Interviewer: What chemical problem does this site pose for a binder?

Designer: It is a mixed surface. The target, a glutamine amidotransferase-related protein from Caballeronia, offers nonpolar patches around its Leu46, Val62, Leu115 and Ala117. Close by sit charged residues, Arg61, Arg110 and Glu116, and two histidines, His69 and His129. A binder has to cover the greasy parts while giving the charges suitable partners. Here the binder is an antibody Fv, numbered sequentially along each chain.

Interviewer: These are the sequences we start from.
Target: MPGGADMTRVAGQIEAARFGWLASIPVVGLCLGMQSMATAIARLALKSEEIGIKEAKPDARVASFEPIHVGKDGVLLHRSGLRPISLVPGSRIAAMLGAQASILCNHRYRLSPALEAPLATLGVTVSAHDETGSIADAIEADKHPFFAGMQGHPELSSRDGAPHPLLIAFLDAAAHRS
Starting heavy and light chains: VH: QVQLVQSGAEVKKPGSSVKVSCKASGGSFSNSPVSWVRQAPGQGLEWMGWILPIFGHPNYAQKFQGRVIITADESSNTAYMELNSLKSEDTAVYYCAKEEEIYDESVGYYYYTVLNIWGQGTMVTVSS VL: DIVLTQTPLSLPVSLGDQASISCRSSQSLQKGNNVYSLHWYLQKPGQSPKLLIYKASNRASGVPDRFSGSGSGTDFTLKISRVEAEDLGVYFCSQNYNPLPVTFGAGTKLELK

The two are predicted to dock like this:
Amino acid sequence: MPGGADMTRVAGQIEAARFGWLASIPVVGLCLGMQSMATAIARLALKSEEIGIKEAKPDARVASFEPIHVGKDGVLLHRSGLRPISLVPGSRIAAMLGAQASILCNHRYRLSPALEAPLATLGVTVSAHDETGSIADAIEADKHPFFAGMQGHPELSSRDGAPHPLLIAFLDAAAHRS
Amino acid sequence: QVQLVQSGAEVKKPGSSVKVSCKASGGSFSNSPVSWVRQAPGQGLEWMGWILPIFGHPNYAQKFQGRVIITADESSNTAYMELNSLKSEDTAVYYCAKEEEIYDESVGYYYYTVLNIWGQGTMVTVSS
Amino acid sequence: DIVLTQTPLSLPVSLGDQASISCRSSQSLQKGNNVYSLHWYLQKPGQSPKLLIYKASNRASGVPDRFSGSGSGTDFTLKISRVEAEDLGVYFCSQNYNPLPVTFGAGTKLELK
């Protein structure tokens, strides 16, 4: 799953994530890609095509991703820059990144908290949060060859000469598939 | 803030059913879950299940699977819990509760949801 | 299901005492660095439960600062620095780690000696 901010491609990304989930094909999602993965799983768990990413489809009946915070003046909180994340101990993402990790953020929307339980019914869990625990920064599956995504953009943070461990893990899973 | 008002107390015979209502006002109903929690006299709290009203999609605690039916009506902002095949052990106060995001102005983020809005409770007595 | 064990089940106090209530989980409730899915409620006689502490250590709105929560992993503590009459009732810990099912401790009754 490619990362990016192109809202016109979100429907295709959601369907690609659904296909990869159902076919047991490795999937990785970054930023909007993670949001598309979570939306695909929520649609499967709740058997509803009406779930959508509000930023990309403002008329979605049910938001899979909602504003992080709406200020009193109606301005959306913009979470931007390099941000530390809190990793769930024992998770796949914690094994890849260690106890301390950061992501490069550029987003105004977060996974709707009401959707965590539906995702969990299919074995997809939130495995990283922001420092307050209010924003889901990663999702992963425990019963799939590789299904993992992050809210922040890891290839920007890999400029120190080493590939980001999430991308390495994805490529390894993809190589073993065939 | 959301308020939850439940239907009145009921006295039931063993083997019958009860349906308790929970009407929400003053806030969002459809986009956050409604949980049902019961408390037998002098006992602790026991989570029975929940529903996300916009989908009408319940999740039940294993103990109640097959006996409880949780539904929601978006048009009336009302959730329902029906418990079938009642036994004397089902004598309890039944609460509805909503998960609502806790906002902390000092941090500027919404926190994860937690059961912080509770109905007044409905006493259901099951006796011969 | 995650089991929460509260101790003590009954805690007799005099007004002005410190009080301490323990909640132990059958598995870690840690969702991240300093993020725990453990919450505390107070139920006064004849009333619905009310949220006191969420995510182990955060006071809910309107909760006096004499209440504090602490702990990590599997072991959590609620403390009341100076018990007042309005603090009497039954205290429950609760978890929503998976996030379902939600489970509760058996309760600790805070009562006058």

Designer: One caution: everything here is computed. A structure prediction model supplies both the contacts and the interface score behind each verdict, and no assay has tested any of it.

Interviewer: Take light-chain Val35, in CDR-L1. Is V35I a favourable change for binding the target?

Designer: Yes, favourable by prediction, and it becomes the parent. Val35 packs against the target's Gly133; Ile35 covers both Gly133 and Thr132. The larger nonpolar side chain probably helps by covering more surface, even though heavy-chain Tyr111 loses a backbone hydrogen bond to the target's Ser134.

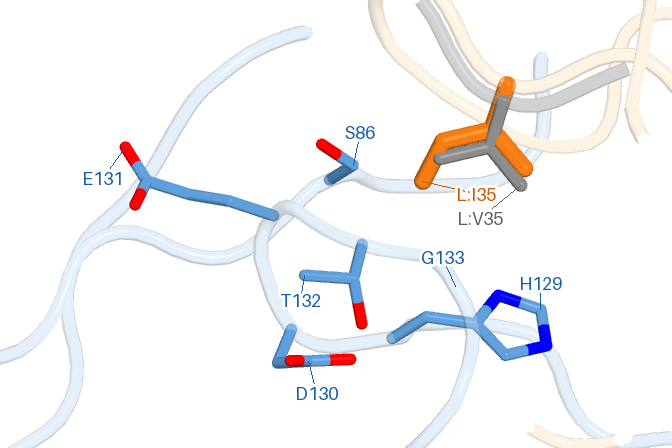
Light-chain V35I beside the target's Thr132 and Gly133, with the old side chain in gray, the new one in orange and target residues in blue. These views use one predicted model apiece and draw its polar contacts as dashes; a bond that most other predictions lack is treated as absent in the text.

Interviewer: Light-chain Gly32 is in the same loop. Is the G32S mutant predicted to be the better binder?

Designer: No, predicted far worse, so the parent stays. Gly32 lightly touches the target's Ser86, Leu87 and Pro89. With Ser32 the model finds no reliable placement, so there are no new contacts to read. Glycine has no side chain, and I infer that even a small one is unwelcome here.

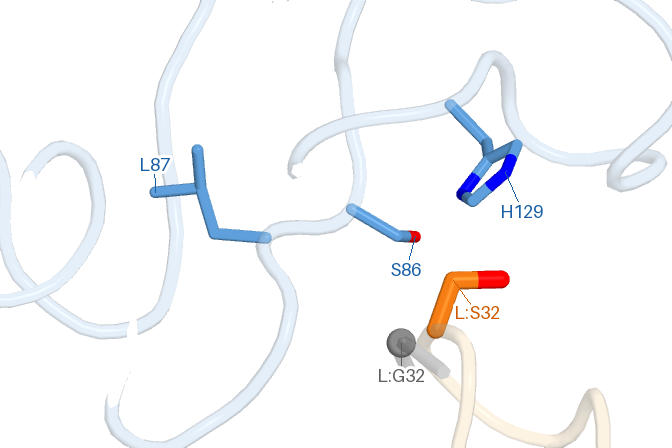
Light-chain G32S, with the target's Ser86, Leu87 and His129.

Interviewer: Next to it is light-chain Asn33. Rate N33V as positive, negative or null for affinity.

Designer: Null, most likely, and the parent is kept. Asn33 makes only slight contact with the target's Ser86, while Val33 packs against Gln100 instead. Trading a polar side chain for a nonpolar one shifts the contact without a predicted gain, perhaps because little depended on Asn33.

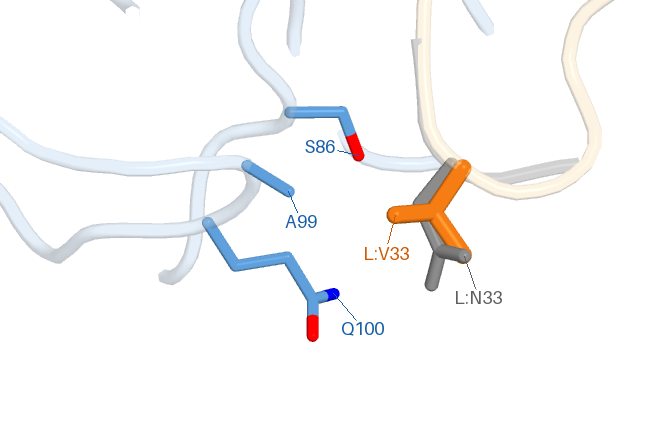
Light-chain N33V, near the target's Ser86 and Gln100.

Interviewer: Now the heavy chain. Tyr103 is in CDR-H3. Is Y103F favourable?

Designer: Neutral by prediction, neither favourable nor harmful, so it isn't carried forward. Tyr103 lightly touches the target's His69, and Phe103 packs against it more fully. Phenylalanine keeps the aromatic ring and drops only the hydroxyl, which suggests that the hydroxyl matters little. Small contact shifts at heavy-chain Phe55, Tyr109 and Tyr110 bring no predicted net benefit.

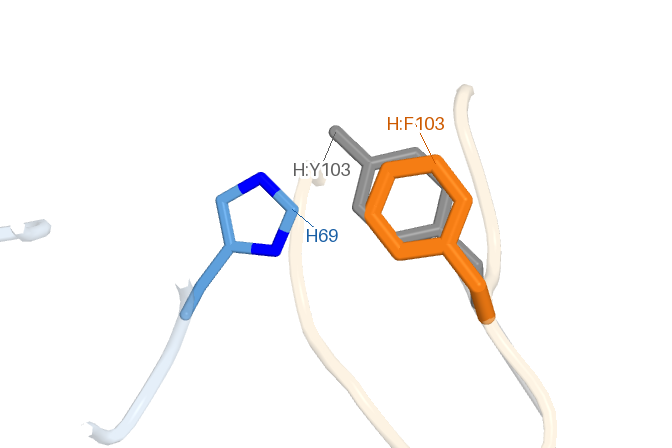
Heavy-chain Y103F against the target's His69.

Interviewer: Light-chain Lys31, in CDR-L1, lies near an acidic residue. Is the K31R mutant predicted to be the better binder?

Designer: No, predicted comparable, and the parent stands. Lys31 forms a salt bridge with the target's Glu116 and packs on His129. Arg31 keeps both and adds a hydrogen bond to His129. The positive charge is the same either way, which probably explains the small effect.

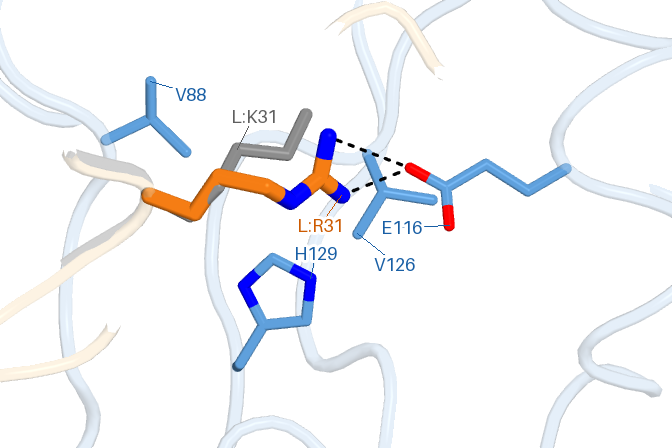
Light-chain K31R, with the target's Glu116 and His129.

Interviewer: The next mutant has two substitutions in CDR-L3, Y97H+L100E, both in the light chain. Positive, negative or null?

Designer: Strongly negative, most likely, so neither is kept. In the parent, Tyr97 slightly touches the target's Val88, and Leu100 packs on Ala117. In the mutant, neither new side chain has a trustworthy position. Swapping nonpolar leucine for charged glutamate beside an alanine looks unfavourable, but this pair alone can't divide the blame.

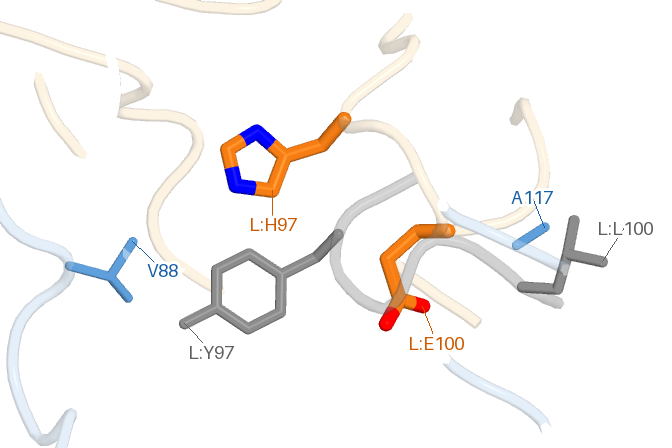
Light-chain Y97H+L100E, near the target's Val88 and Ala117.

Interviewer: Then take light-chain L100E by itself. Is it favourable?

Designer: No, unfavourable, and again by a large predicted margin; the parent is unchanged. Leu100's packing on the target's Ala117 has no dependable replacement once Glu100 is there. A charged side chain is a poor match for a nonpolar neighbour. This substitution is enough to spoil the prediction, so the effect of Y97H remains unknown.

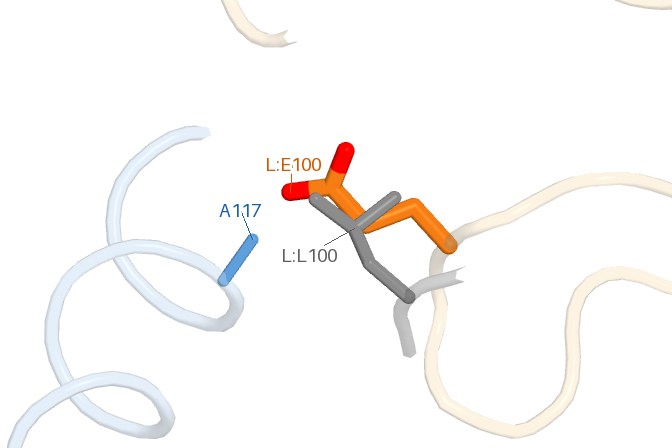
Light-chain L100E, facing the target's Ala117.

Interviewer: Back to CDR-H3, at heavy-chain Tyr111. Is the Y111I mutant predicted to be the better binder?

Designer: Yes, predicted better, and it becomes the new parent. Tyr111 packs on the target's Thr132 and Ser134, whereas Ile111 packs on Ser134 alone. The direct contacts shrink, so they don't explain the gain. Elsewhere, heavy-chain Phe55 exchanges Ser48 for Leu115, and Tyr110 now packs on His69, which may contribute.

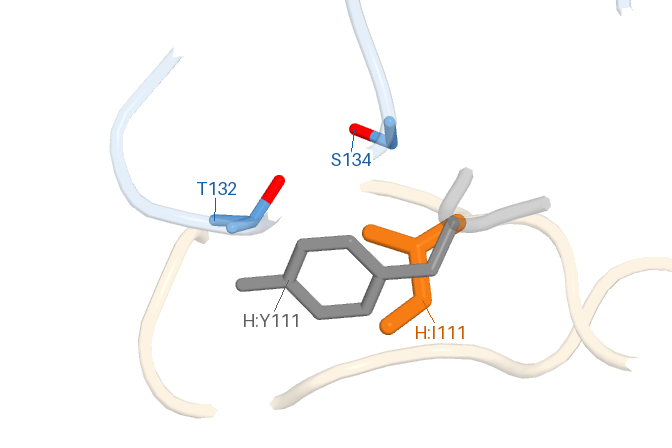
Heavy-chain Y111I, with the target's Thr132 and Ser134.

Interviewer: Light-chain Ser37, in CDR-L1, has no steady contact with the target. Rate S37Y.

Designer: Negative, most likely, so the parent stays. Tyr37 reaches the target, but only grazes His129 and Gly133. Heavy-chain Phe55 also regains packing on Ser48. None of these contacts accounts for the loss; the much greater bulk of tyrosine may be the trouble.

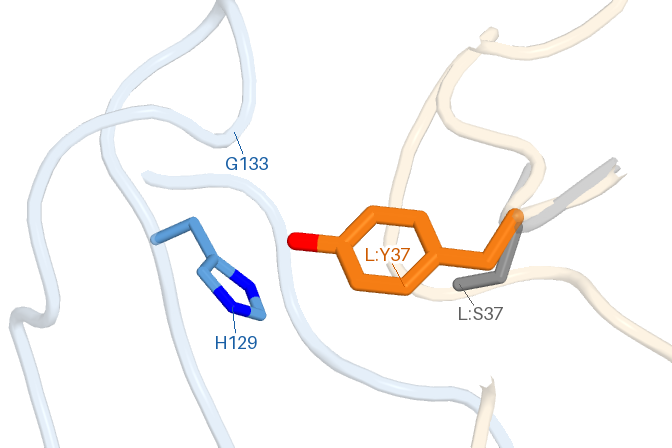
Light-chain S37Y, near the target's His129 and Gly133.

Interviewer: Light-chain Ala60, in CDR-L2, doesn't steadily touch the target either. Is A60L favourable?

Designer: Yes, favourable by prediction, and it joins the parent. Yet Leu60 has no steady target contact, just like Ala60, and no other contact changes. The interface offers no explanation, so I would take this as a result without a mechanism.

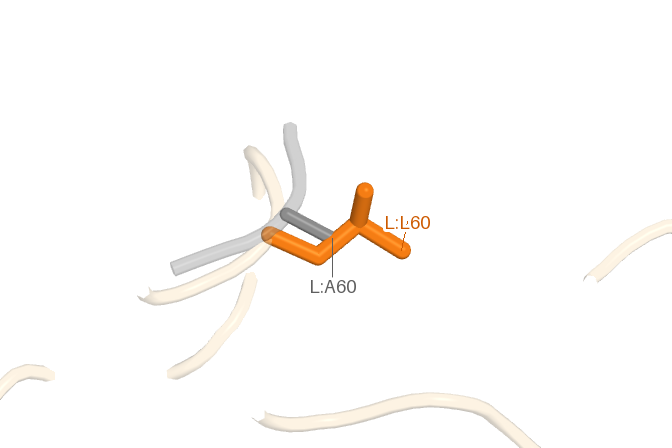
Light-chain A60L, with no target residue close enough to be drawn.

Interviewer: The next mutant joins the chains: heavy-chain I111Q + light-chain G32M. Is it predicted to be the better binder?

Designer: No, predicted far worse, and the parent is retained. Ile111 packs on the target's Ser134, and Gly32 lightly touches Ser86, Leu87 and Pro89. Neither Gln111 nor Met32 is placed reliably. The result fits the earlier G32S mutant, since methionine also puts a side chain where glycine has none, but the share due to I111Q can't be separated.

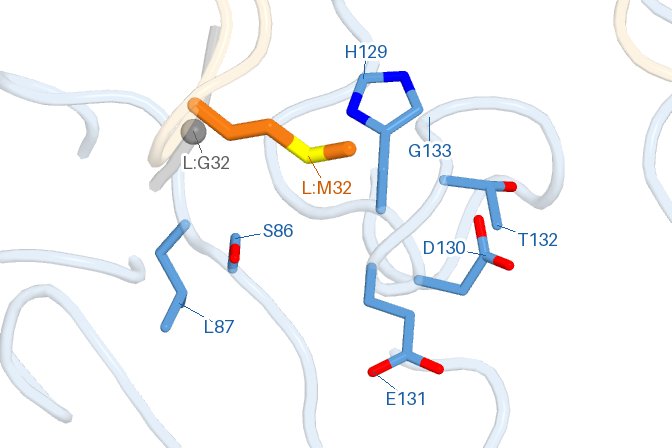
The light-chain G32M part of the double mutant, near the target's Ser86, Leu87 and His129.

Interviewer: Light-chain Pro101, in CDR-L3, is next to Leu100. Rate P101Y.

Designer: Strongly negative, most likely, so it is dropped. Neither Pro101 nor Tyr101 steadily contacts the target, and Leu100 even gains packing on Ala120. The contacts don't explain the fall. Replacing a rigid proline with a large aromatic residue might disturb the loop, but that is only an inference.

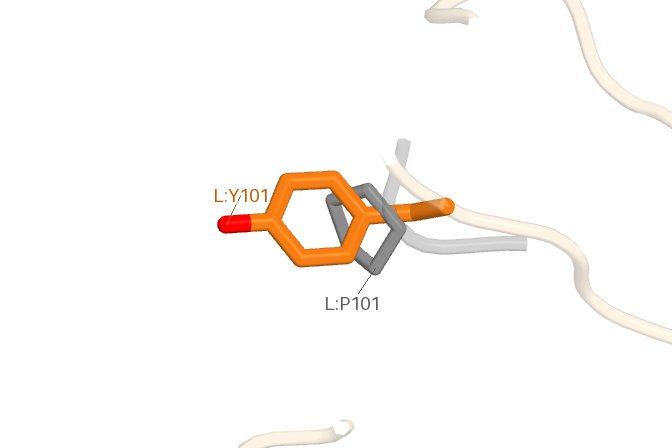
Light-chain P101Y, with no target residue close enough to be drawn.

Interviewer: Two heavy-chain substitutions come together in CDR-H3: Y110P+Y112R. Is the pair favourable?

Designer: Yes, favourable by prediction, and both enter the parent. Tyr110 packs on the target's His69 and makes a backbone hydrogen bond to Arg110; Pro110 keeps only the packing. Tyr112 packs on Pro113. Arg112 keeps that, adds packing on Ser134 and a backbone hydrogen bond to it, and forms a salt bridge with Glu116. That pairing of opposite charges is a plausible benefit, but the two substitutions are never separated, so neither earns the credit. Nearby, heavy-chain Ile54 gains a backbone hydrogen bond to Arg61 and Ile111 packs on Thr132, while light-chain Pro99 loses Glu116.

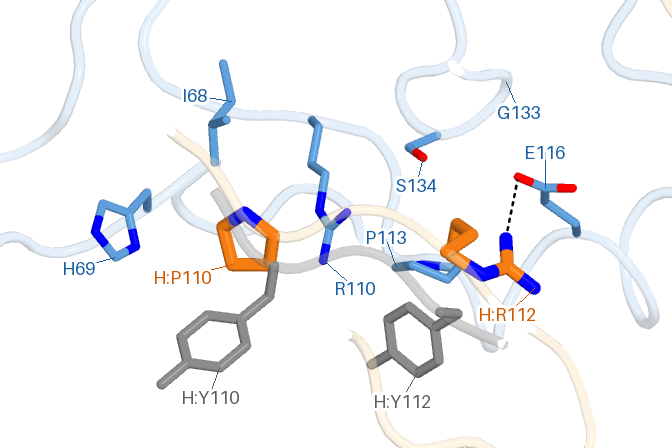
Heavy-chain Y110P+Y112R, with the target's His69, Pro113, Glu116 and Ser134.

Interviewer: Heavy-chain Glu101, also in CDR-H3, is close to a basic residue. Is the E101V mutant predicted to be the better binder?

Designer: No, predicted worse, so the parent holds. Glu101 forms a salt bridge with the target's Arg110, and Val101 has no steady target contact. Valine carries no charge to pair with the arginine, which likely accounts for the drop.

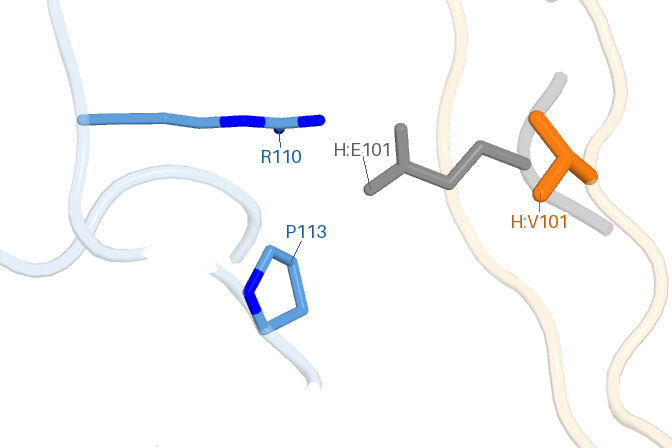
Heavy-chain E101V, near the target's Arg110 and Pro113.

Interviewer: Return to heavy-chain Tyr103, this time with Y103L. Positive, negative or null?

Designer: Null, most likely, and the parent is unchanged. Tyr103 packs on the target's His69; Leu103 only skims it, and heavy-chain Ile54 loses its backbone hydrogen bond to Arg61. Since Y103F is also neutral, this position seems to need neither the hydroxyl nor the ring.

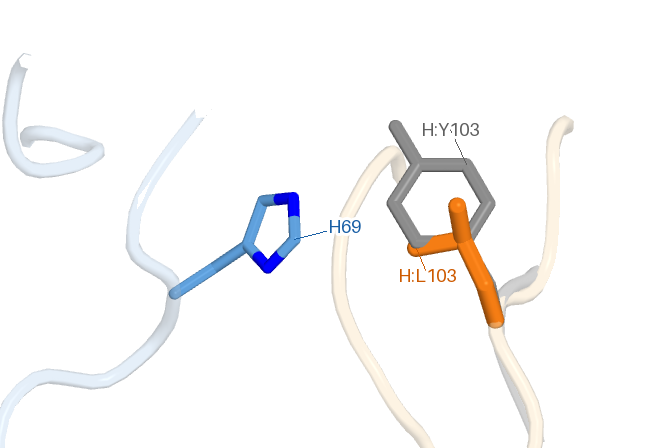
Heavy-chain Y103L, beside the target's His69.

Interviewer: Which design is the overall best?

Designer: The mutant that brings in Y110P+Y112R. It carries light-chain V35I and A60L with heavy-chain Y111I, Y110P and Y112R, and is predicted to be far better than the start.
Best design, heavy and light chains: VH: QVQLVQSGAEVKKPGSSVKVSCKASGGSFSNSPVSWVRQAPGQGLEWMGWILPIFGHPNYAQKFQGRVIITADESSNTAYMELNSLKSEDTAVYYCAKEEEIYDESVGYPIRTVLNIWGQGTMVTVSS VL: DIVLTQTPLSLPVSLGDQASISCRSSQSLQKGNNIYSLHWYLQKPGQSPKLLIYKASNRLSGVPDRFSGSGSGTDFTLKISRVEAEDLGVYFCSQNYNPLPVTFGAGTKLELK

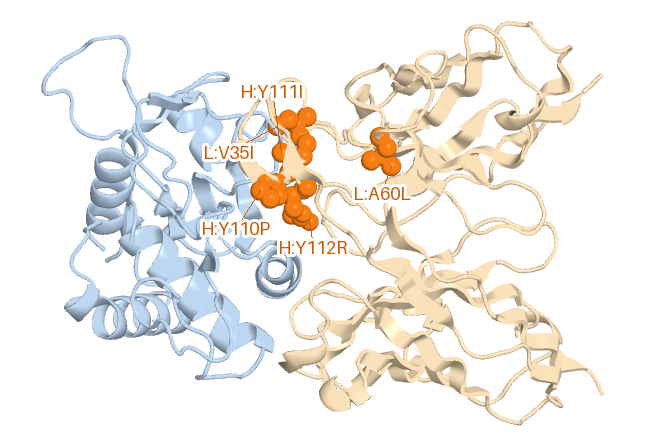
The whole final complex, with the target in pale blue, the binder in pale orange and the side chains that differ from the start as orange spheres.

Interviewer: So what does this target want from a binder?

Designer: The predictions favor nonpolar side chains over its nonpolar patches. Light-chain Leu100 against Ala117 is the clearest case, and glutamate there is best avoided. Light-chain position 35 favors isoleucine over valine beside Thr132 and Gly133. Heavy-chain Phe55, over Leu46, Ile51 and Val62, and Tyr109, over Ile68, Leu77 and Ile135, look like anchors too, though no mutant tests them.

Charges favor opposite partners. Heavy-chain position 101 wants an acid for Arg110, not valine. Light-chain position 31 accepts lysine or arginine near Glu116. Heavy-chain Arg112 also pairs with Glu116, but its value is known only together with Pro110. Heavy-chain isoleucine is favored over tyrosine at position 111, for reasons the contacts leave open; glutamine there is untested alone.

Light-chain position 32 is best left as glycine: serine alone fares far worse, and methionine does so in a pair. Tyrosine is best avoided at light-chain positions 37 and 101, even though the original residues don't steadily touch the target. Leucine at light-chain position 60 is favored without a visible reason. Heavy-chain position 103 and light-chain position 33 tolerate the changes tried, so they look like poor places to seek large gains.